Antibody Fv variants against a bacterial response regulator

The target was a bacterial two-component response regulator, possibly a single domain of it.

Target sequence: MNQRAAVIAVVDDDPQVLESLQELLESAGFTPRTFSSGAAFLAVGLSEVDVLITDIGMPDMDGFELQACVEEKHPHISIFLISGRHEKSDRKSSRTEKILRKPFDGHALLESIRRTLATHH

Starting Fv: VH: QVQLQQSGPRLVRPSQTLSLTCAISGDSITAKDAAYSWIRQSPSRGLEWLGRTILYNSPSNDYAVSVKSRITVNPDTSRNQFTLQLNSVTPEDTALYYCARFEYGSPSSSRTYWGQGTLVTVSS VL: QSALTQPASVSGSPGQSITISCTGTSSDLVLILLLTWYQQHPDKAPKVLLYYAKSRASGVSSRFSGSKSGNTASLTISGLQAEDQADYHCSSLLDDTYLVFGGGTKLTVL

This is the structural model for those sequences.
């Protein structure tokens, strides 16, 4: 009965994307935590995170670099990568190949998150 | 113009508690996704991080292993400040103490602010 | 036994370029990716020069530049000036929570 809501971290340098995903995740009963950069997430946002959703095309630290840092030390965090319209996938898929192209279906994202969280146990 | 102003005693006797305060002006302590840290500096240890408090988005308190049993860092949002309490001090705790606010973001949005420093001597 | 290792001192003459290294003692990618360079003059708090190993903080002269390779970040000061004489510290995050500092490098301008 006292199961905590899953914590979903969202990293994107676009504040409109952060706001939209925050609203979507809250409406689905998740606890969103939003960050404007991968560095901010790594520095202050890692505590008790279950899922990371990150934009790929970010300046300075892209989503693939962020993924590498997180996978090295926090293998229990599931990672979803978001690709913009102008971004080509430069890397072949990995075991965390949850790559979503913008614009993406919010309900499909929520379903994918729920399925991923079910496999964590 | 964010500024951090430190206050507290400069002389503390062994076995007592060292208490320092860091007051923030120019912005709210909750306005940014930031870490608020205490750092000390001595000739023998150089710069040494002691602990932090994070108030926004992903709240936590984190402490260096070396002082974890003796330290508390407390925010006070109503006074726009945060404090250091270091219990059971010894002469080895003599150092220049700094408070700092670390705003993590992109390189263009990252900011780091340090207080003026307080030299604390632990002696009889 | 810091997670970040710096040379104790470096020196150079006005107009020269000098480089200060900071090497992580582990393969933790975060140590270098989040590495911050500070300049500290006597009796002053540290001042940020570079975020994320190589990105200059606002208002910092282009004479300061950074690079990274493997487990090592490097701070380069070109066109060395007398006011560059200071202590230089690298800092990063260890184990996602602990802020760590290198031992510091004293730069002497000859």
């Amino acid at each position: 009965m006292n199961q905590r809501a899953a914590v979903i971290a969202v990293v994107d340098d676009d504040p409109q994307v952060l706001e939209s995903l925050q609203e979507l995740l809250e409406s689905a009963g998740f606890t969103p935590r939003t960050f404007s950069s991968g560095a901010a997430f790594l520095a202050v946002g890692l505590s008790e995170v279950d899922v990371l959703i990150t934009d790929i095309g970010m300046p300075d630290m892209d989503g693939f670099e962020l993924q590498a840092c997180v996978e090295e030390k926090h293998p229990h965090i599931s990672i979803f990568l978001i690709s913009g319209r102008h971004e080509k996938s430069d890397r072949k898929s990995s075991r965390t190949e949850k790559i979503l192209r913008k614009p993406f279906d919010g309900h499909a994202l929520l379903e994918s998150i729920r399925r991923t969280l079910a496999t964590h146990h | 113009q964010v500024q951090l102003q430190q206050s507290g005693p400069r002389l503390v006797r062994p076995s007592q508690t060292l208490s320092l305060t860091c007051a923030i002006s120019g912005d709210s302590i909750t306005a940014k996704d930031a870490a608020y840290s205490w750092i000390r500096q001595s000739p023998s240890r150089g710069l040494e991080w002691l602990g932090r408090t994070i108030l926004y988005n992903s709240p936590s308190n984190d402490y260096a292993v070396s002082v974890k049993s003796r330290i508390t860092v407390n925010p006070d949002t109503s006074r726009n400040q945060f404090t250091l309490q270091l219990n059971s001090v010894t002469p080895e705790d003599t150092a220049l103490y700094y408070c700092a606010r670390f705003e993590y973001g992109s390189p263009s949005s990252s900011r780091t602010y340090w207080g003026q420093g307080t030299l604390v001597t632990v002696s009889s | 036994q810091s997670a970040l290792t710096q040379p104790a001192s470096v020196s150079g003459s006005p107009g020269q370029s000098i480089t200060i290294s900071c090497t992580g003692t582990s393969s933790d990618l975060v140590l270098i990716l989040l590495l911050t360079w500070y300049q500290q003059h006597p009796d002053k708090a540290p001042k940020v020069l570079l975020y994320y190993a190589k990105s200059r903080a606002s208002g910092v002269s282009s004479r300061f530049s950074g690079s990274k390779s493997g487990n090592t970040a490097s701070l380069t000061i070109s066109g060395l000036q007398a006011e560059d004489q200071a202590d230089y510290h690298c800092s990063s995050l260890l184990d996602d929570t602990y802020l760590v500092f290198g031992g510091g490098t004293k730069l002497t301008v000859l």

The site comprised a largely nonpolar helical surface (Ala39, Ala40, Leu42, Ala43, Val44, Ala68, Cys69) and polar residues including Arg33, Thr34, Ser37, Asp60, Lys73 and His74. Binder residues are marked HC (heavy chain) or LC (light chain) and numbered sequentially along each chain. Every structure and binding outcome here came from prediction, and none was measured. Each candidate was made from and compared with the reference, the best design up to that point.

1. Logged threonine in place of HC Ser106, in CDR-H3. Predicted affinity for the target: improved. Serine had grazed target Ser37 and Asp60, and threonine extended this light contact to Asp13 and Ser36. Its extra methyl may have filled space or steadied the loop while preserving a hydroxyl suited to polar surroundings. This candidate became the reference.

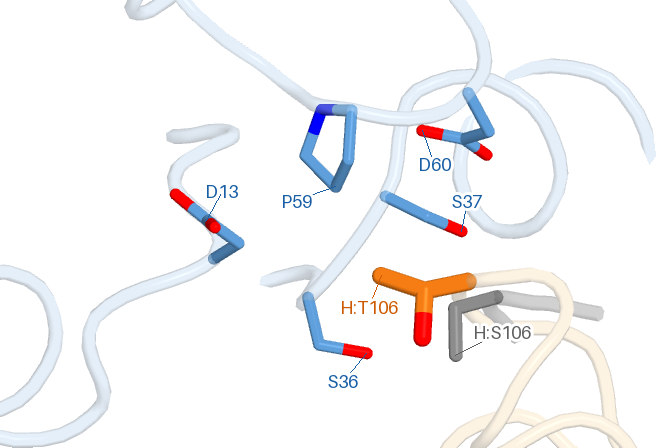
Threonine (orange) in place of HC Ser106 (gray), with target Asp13, Ser36, Ser37, Pro59 and Asp60 in blue. Each close-up shows one of several predicted models, with close polar atoms joined by dashes; the text follows the consensus of the predictions, so the two can differ.

2. With leucine in place of HC Gly105, in CDR-H3, affinity was estimated to be lower than that of the reference. Glycine had lain lightly against target Ser36, Ser37 and Ala39, whereas leucine pressed on Ala40 and Val44. HC Ile54 and HC Tyr104 lost their packing on target Val44, as did HC Pro107 on target Asp60. The added bulk apparently shifted the binder, and new LC polar contacts with target Glu72 and Lys73 did not compensate. Glycine stayed.

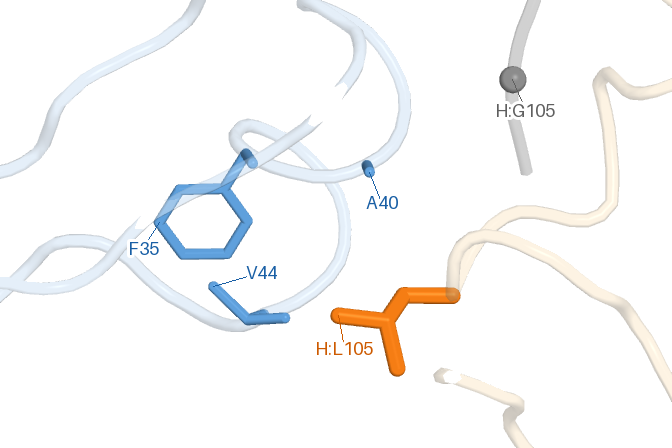
Leucine in place of HC Gly105, with the earlier binder overlaid on the new pose beside target Phe35, Ala40 and Val44.

3. The candidate with glycine in place of HC Pro107, in CDR-H3, was predicted to bind better. Proline had rested against target Asp60, and glycine made a backbone hydrogen bond to it instead. Unlike proline, glycine has an amide hydrogen and considerable freedom to orient it, which probably suited the carboxylate. The mutation was carried forward.

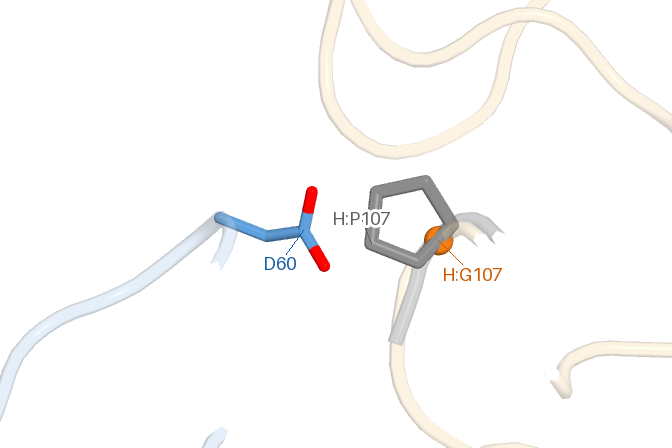
Glycine in place of HC Pro107, with target Asp60.

4. Against the reference, serine in place of LC Asp28, in CDR-L1, likely tied on predicted binding. Aspartate had packed against target Lys73 and formed a salt bridge with it, while serine only brushed Glu72 and Lys73. LC Asp96 also lost its hydrogen bond to target His74, and LC Asp95 gained packing on target Lys73. The original bridge appeared dispensable, but the reference stood.

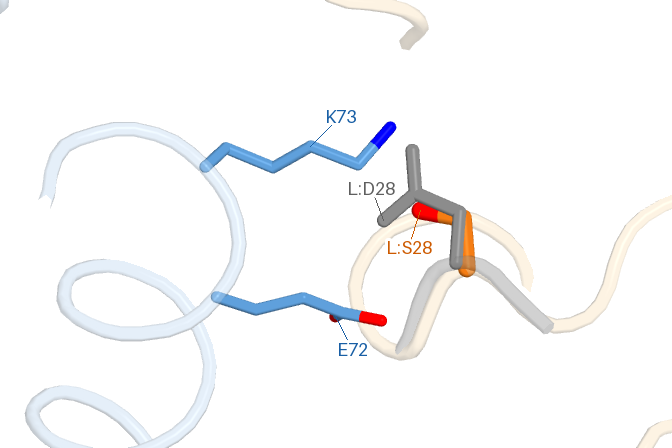
Serine in place of LC Asp28, with target Glu72 and Lys73.

5. Predicted affinity with tryptophan in place of HC Tyr104, in CDR-H3, stayed about the same. Both rings covered target Ala40, Ala43 and Val44. Tryptophan added packing on target Ala39 and a backbone hydrogen bond to Ser37 without clear benefit, suggesting that tyrosine already covered this patch adequately. Tyrosine was retained.

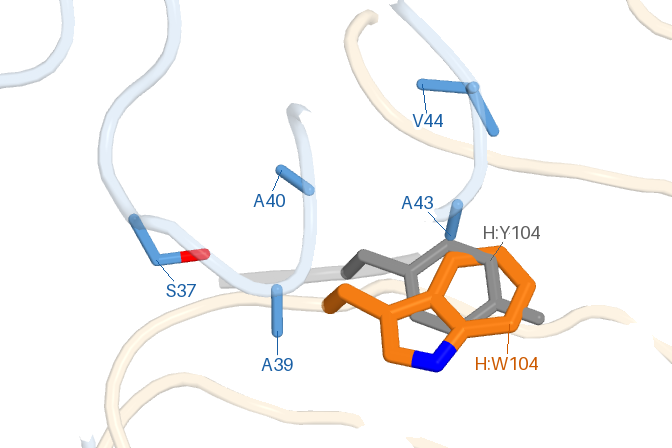
Tryptophan in place of HC Tyr104, with target Ser37, Ala39, Ala40, Ala43 and Val44.

6. Logged valine in place of HC Ile54, in CDR-H2. Computed affinity for the target: maintained. Both beta-branched side chains sat against target Val44, so isoleucine's extra carbon seemed to contribute little. The reference was unchanged.

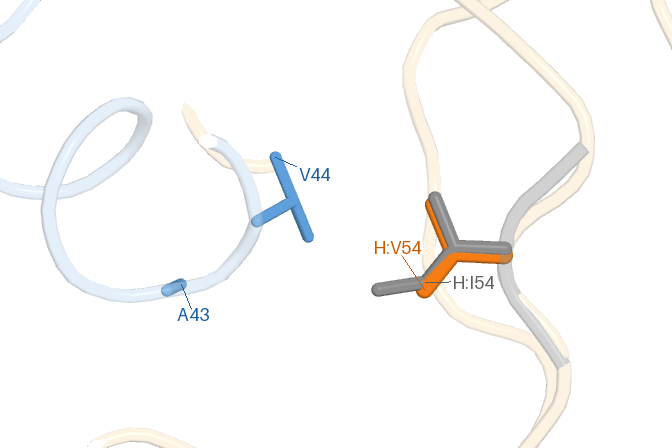
Valine in place of HC Ile54, with target Ala43 and Val44.

7. With valine in place of LC Leu29, in CDR-L1, affinity was estimated to be close to that of the reference. Leucine had reached target Ala68 and Cys69, and the shorter valine kept only Cys69. LC Val30 traded target Cys69 for Lys73, while LC Leu33 and LC Leu34 lost packing on target Glu65 and Leu42, respectively. The loop seemed to tolerate some rearrangement. Leucine stayed.

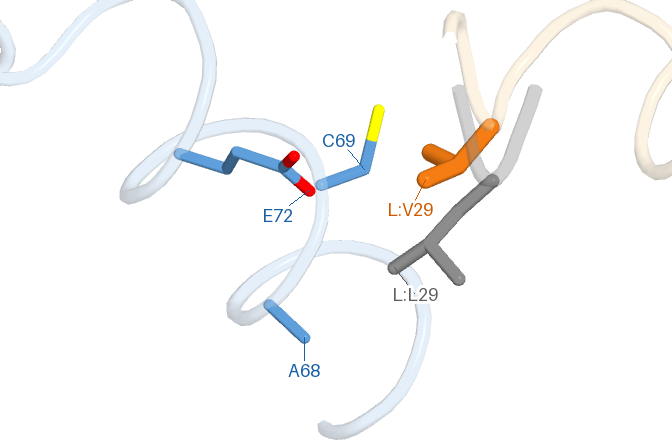
Valine in place of LC Leu29, with target Ala68, Cys69 and Glu72.

8. The candidate with methionine in place of HC Ile54 was predicted to bind worse. Methionine still met target Val44, so the contacts did not explain the drop. Since valine had been tolerated, this position may prefer a compact, branched side chain to a long, flexible one. The mutation was dropped.

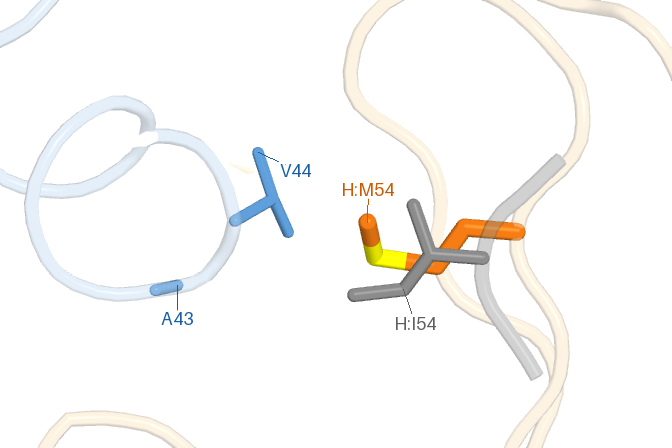
Methionine in place of HC Ile54, with target Ala43 and Val44.

9. Against the reference, tryptophan in place of LC Asp96, in CDR-L3, likely tied on modelled binding. Aspartate had lain against target Leu46 and His74, with a salt bridge to Lys73 and a hydrogen bond to His74. Tryptophan instead spread across target Leu42, Cys69, Val70, Lys73 and His74. Broader burial plausibly offset the lost polar bonds. Aspartate was kept.

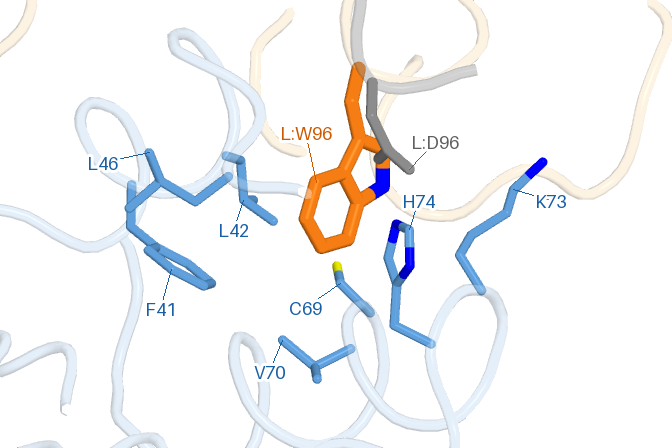
Tryptophan in place of LC Asp96, with target Leu42, Leu46, Cys69, Val70, Lys73 and His74.

10. Predicted affinity with leucine in place of HC Gly105, now in a loop carrying HC Gly107, went down. In this reference, HC Gly105 made a backbone hydrogen bond to target Ser37. Leucine lost it and merely skimmed target Ser36 and Ser37, although HC Tyr104 gained a backbone bond to that Ser37 and HC Asp33 settled against target Ala40. Losses in both backgrounds suggested little room for a bulky side chain. The reference stood.

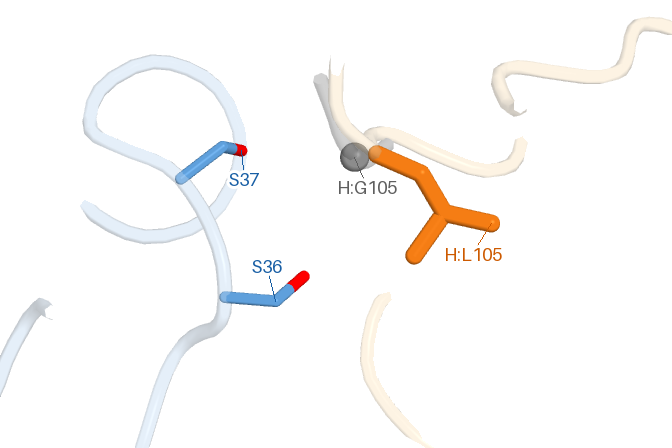
Leucine in place of HC Gly105, with target Ser36 and Ser37.

11. Logged valine in place of HC Ala34, in CDR-H1. Predicted affinity for the target: improved. Alanine had made no lasting contact, and valine only just reached target Val44. However, HC Lys32 gained a hydrogen bond to the backbone of target Thr34, while HC Thr106 lost packing on target Pro59. The benefit may have been indirect, through the positioning of CDR-H1. This candidate became the reference.

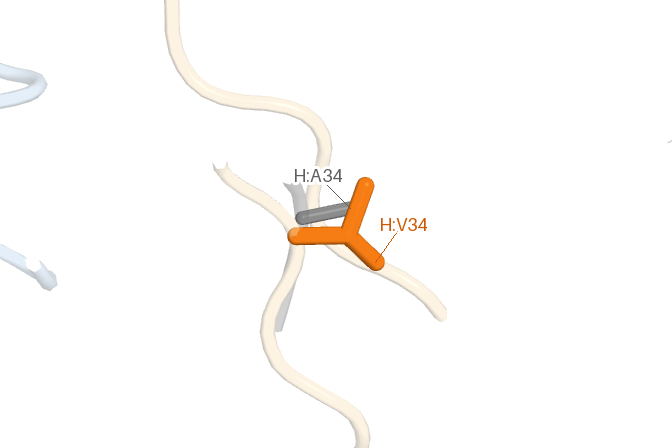
Valine in place of HC Ala34, with no target residue near enough to draw.

12. With serine in place of LC Lys54, in CDR-L2, affinity was estimated to be near that of the reference. Neither residue engaged the target consistently, which probably explained the tie despite some packing shifts elsewhere. Lysine was retained.

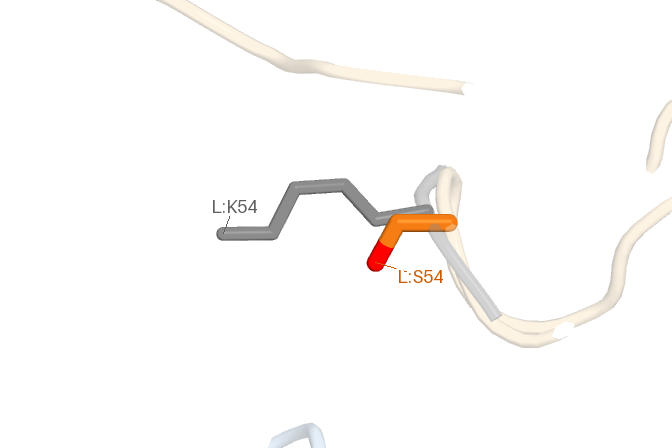
Serine in place of LC Lys54, with no target residue within drawing range.

13. The candidate with tyrosine in place of HC Asp33, in CDR-H1, was expected to bind about as well. Aspartate had made glancing contact with target Thr34, Phe35 and Val44. Tyrosine lay against target Thr34, Phe35 and Ala40 and hydrogen-bonded to the Thr34 backbone. HC Lys32 lost its own bond to that backbone, so gain and loss may have cancelled. The mutation was not adopted.

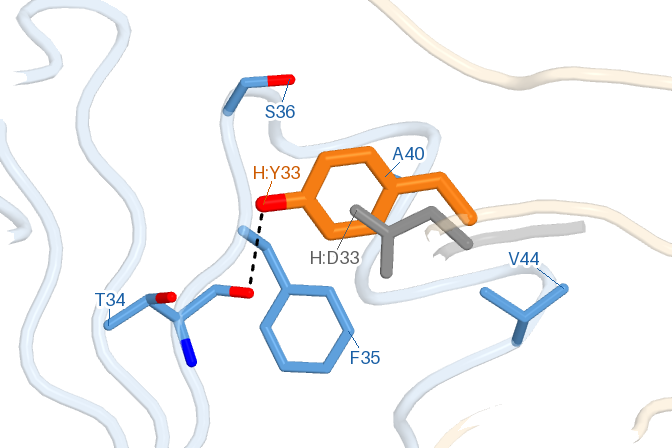
Tyrosine in place of HC Asp33, with target Thr34, Phe35, Ser36, Ala40 and Val44.

14. Against the reference, arginine in place of LC Tyr52, in CDR-L2, likely lost on predicted binding, and by a wide margin. Tyrosine had spanned target Ala39 and Asp60. Arginine stayed against target Asp60 and added a salt bridge, but gave up Ala39. LC Ser55 also lost its hydrogen bond to target Asp60, and LC Leu33 its packing on target Glu65. An ion pair, costly to desolvate, apparently could not replace the ring and its neighbouring contacts. Tyrosine stayed.

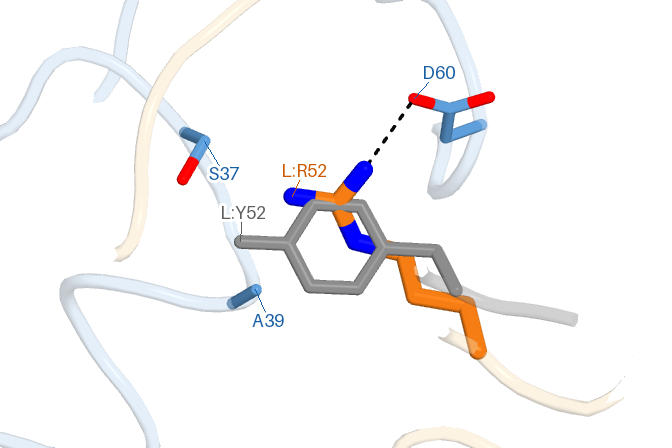
Arginine in place of LC Tyr52, with target Ser37, Ala39 and Asp60.

15. Predicted affinity with valine in place of LC Leu93, in CDR-L3, went down. Leucine had rested on target Ala43, whereas valine held no stable contact, probably being too short to reach the helix. Leucine was kept.

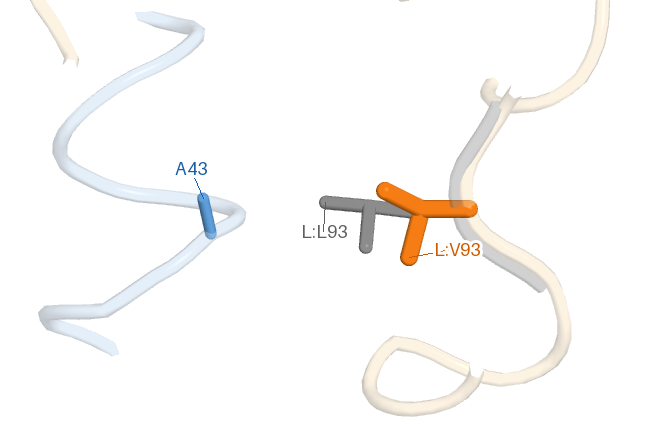
Valine in place of LC Leu93, with target Ala43.

Candidate 11 was the best overall, combining threonine in place of HC Ser106, glycine in place of HC Pro107 and valine in place of HC Ala34. It was predicted to bind far better than the start, and its interface was modelled with confidence.

Final Fv: VH: QVQLQQSGPRLVRPSQTLSLTCAISGDSITAKDVAYSWIRQSPSRGLEWLGRTILYNSPSNDYAVSVKSRITVNPDTSRNQFTLQLNSVTPEDTALYYCARFEYGTGSSSRTYWGQGTLVTVSS VL: QSALTQPASVSGSPGQSITISCTGTSSDLVLILLLTWYQQHPDKAPKVLLYYAKSRASGVSSRFSGSKSGNTASLTISGLQAEDQADYHCSSLLDDTYLVFGGGTKLTVL

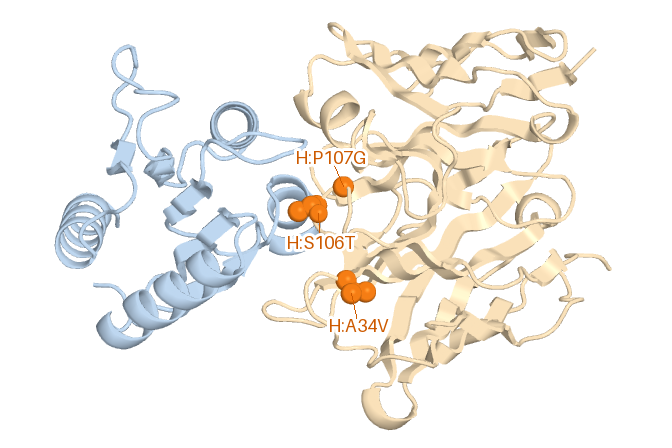
The final complex, with the target pale blue, the binder pale orange and side chains that differ from the start as orange spheres.

The predictions favored nonpolar cover over the target helix from Ala39 to Val44: aromatic rings at HC 104 and LC 52, a beta-branched side chain at HC 54, and leucine's reach at LC 93. Beside target Ser37 and Asp60, they favored glycines at HC 105 and HC 107, bonding through their backbones, with threonine between them. Valine was preferred to alanine at HC 34, perhaps because it helped HC Lys32 reach target Thr34. Near target Cys69, Lys73 and His74, the positions LC 28, LC 29 and LC 96 were more forgiving. The changes to avoid, by these predictions, were bulk at HC 105, flexible methionine at HC 54, a shorter side chain at LC 93 and, above all, trading the ring of LC Tyr52 for arginine's charge.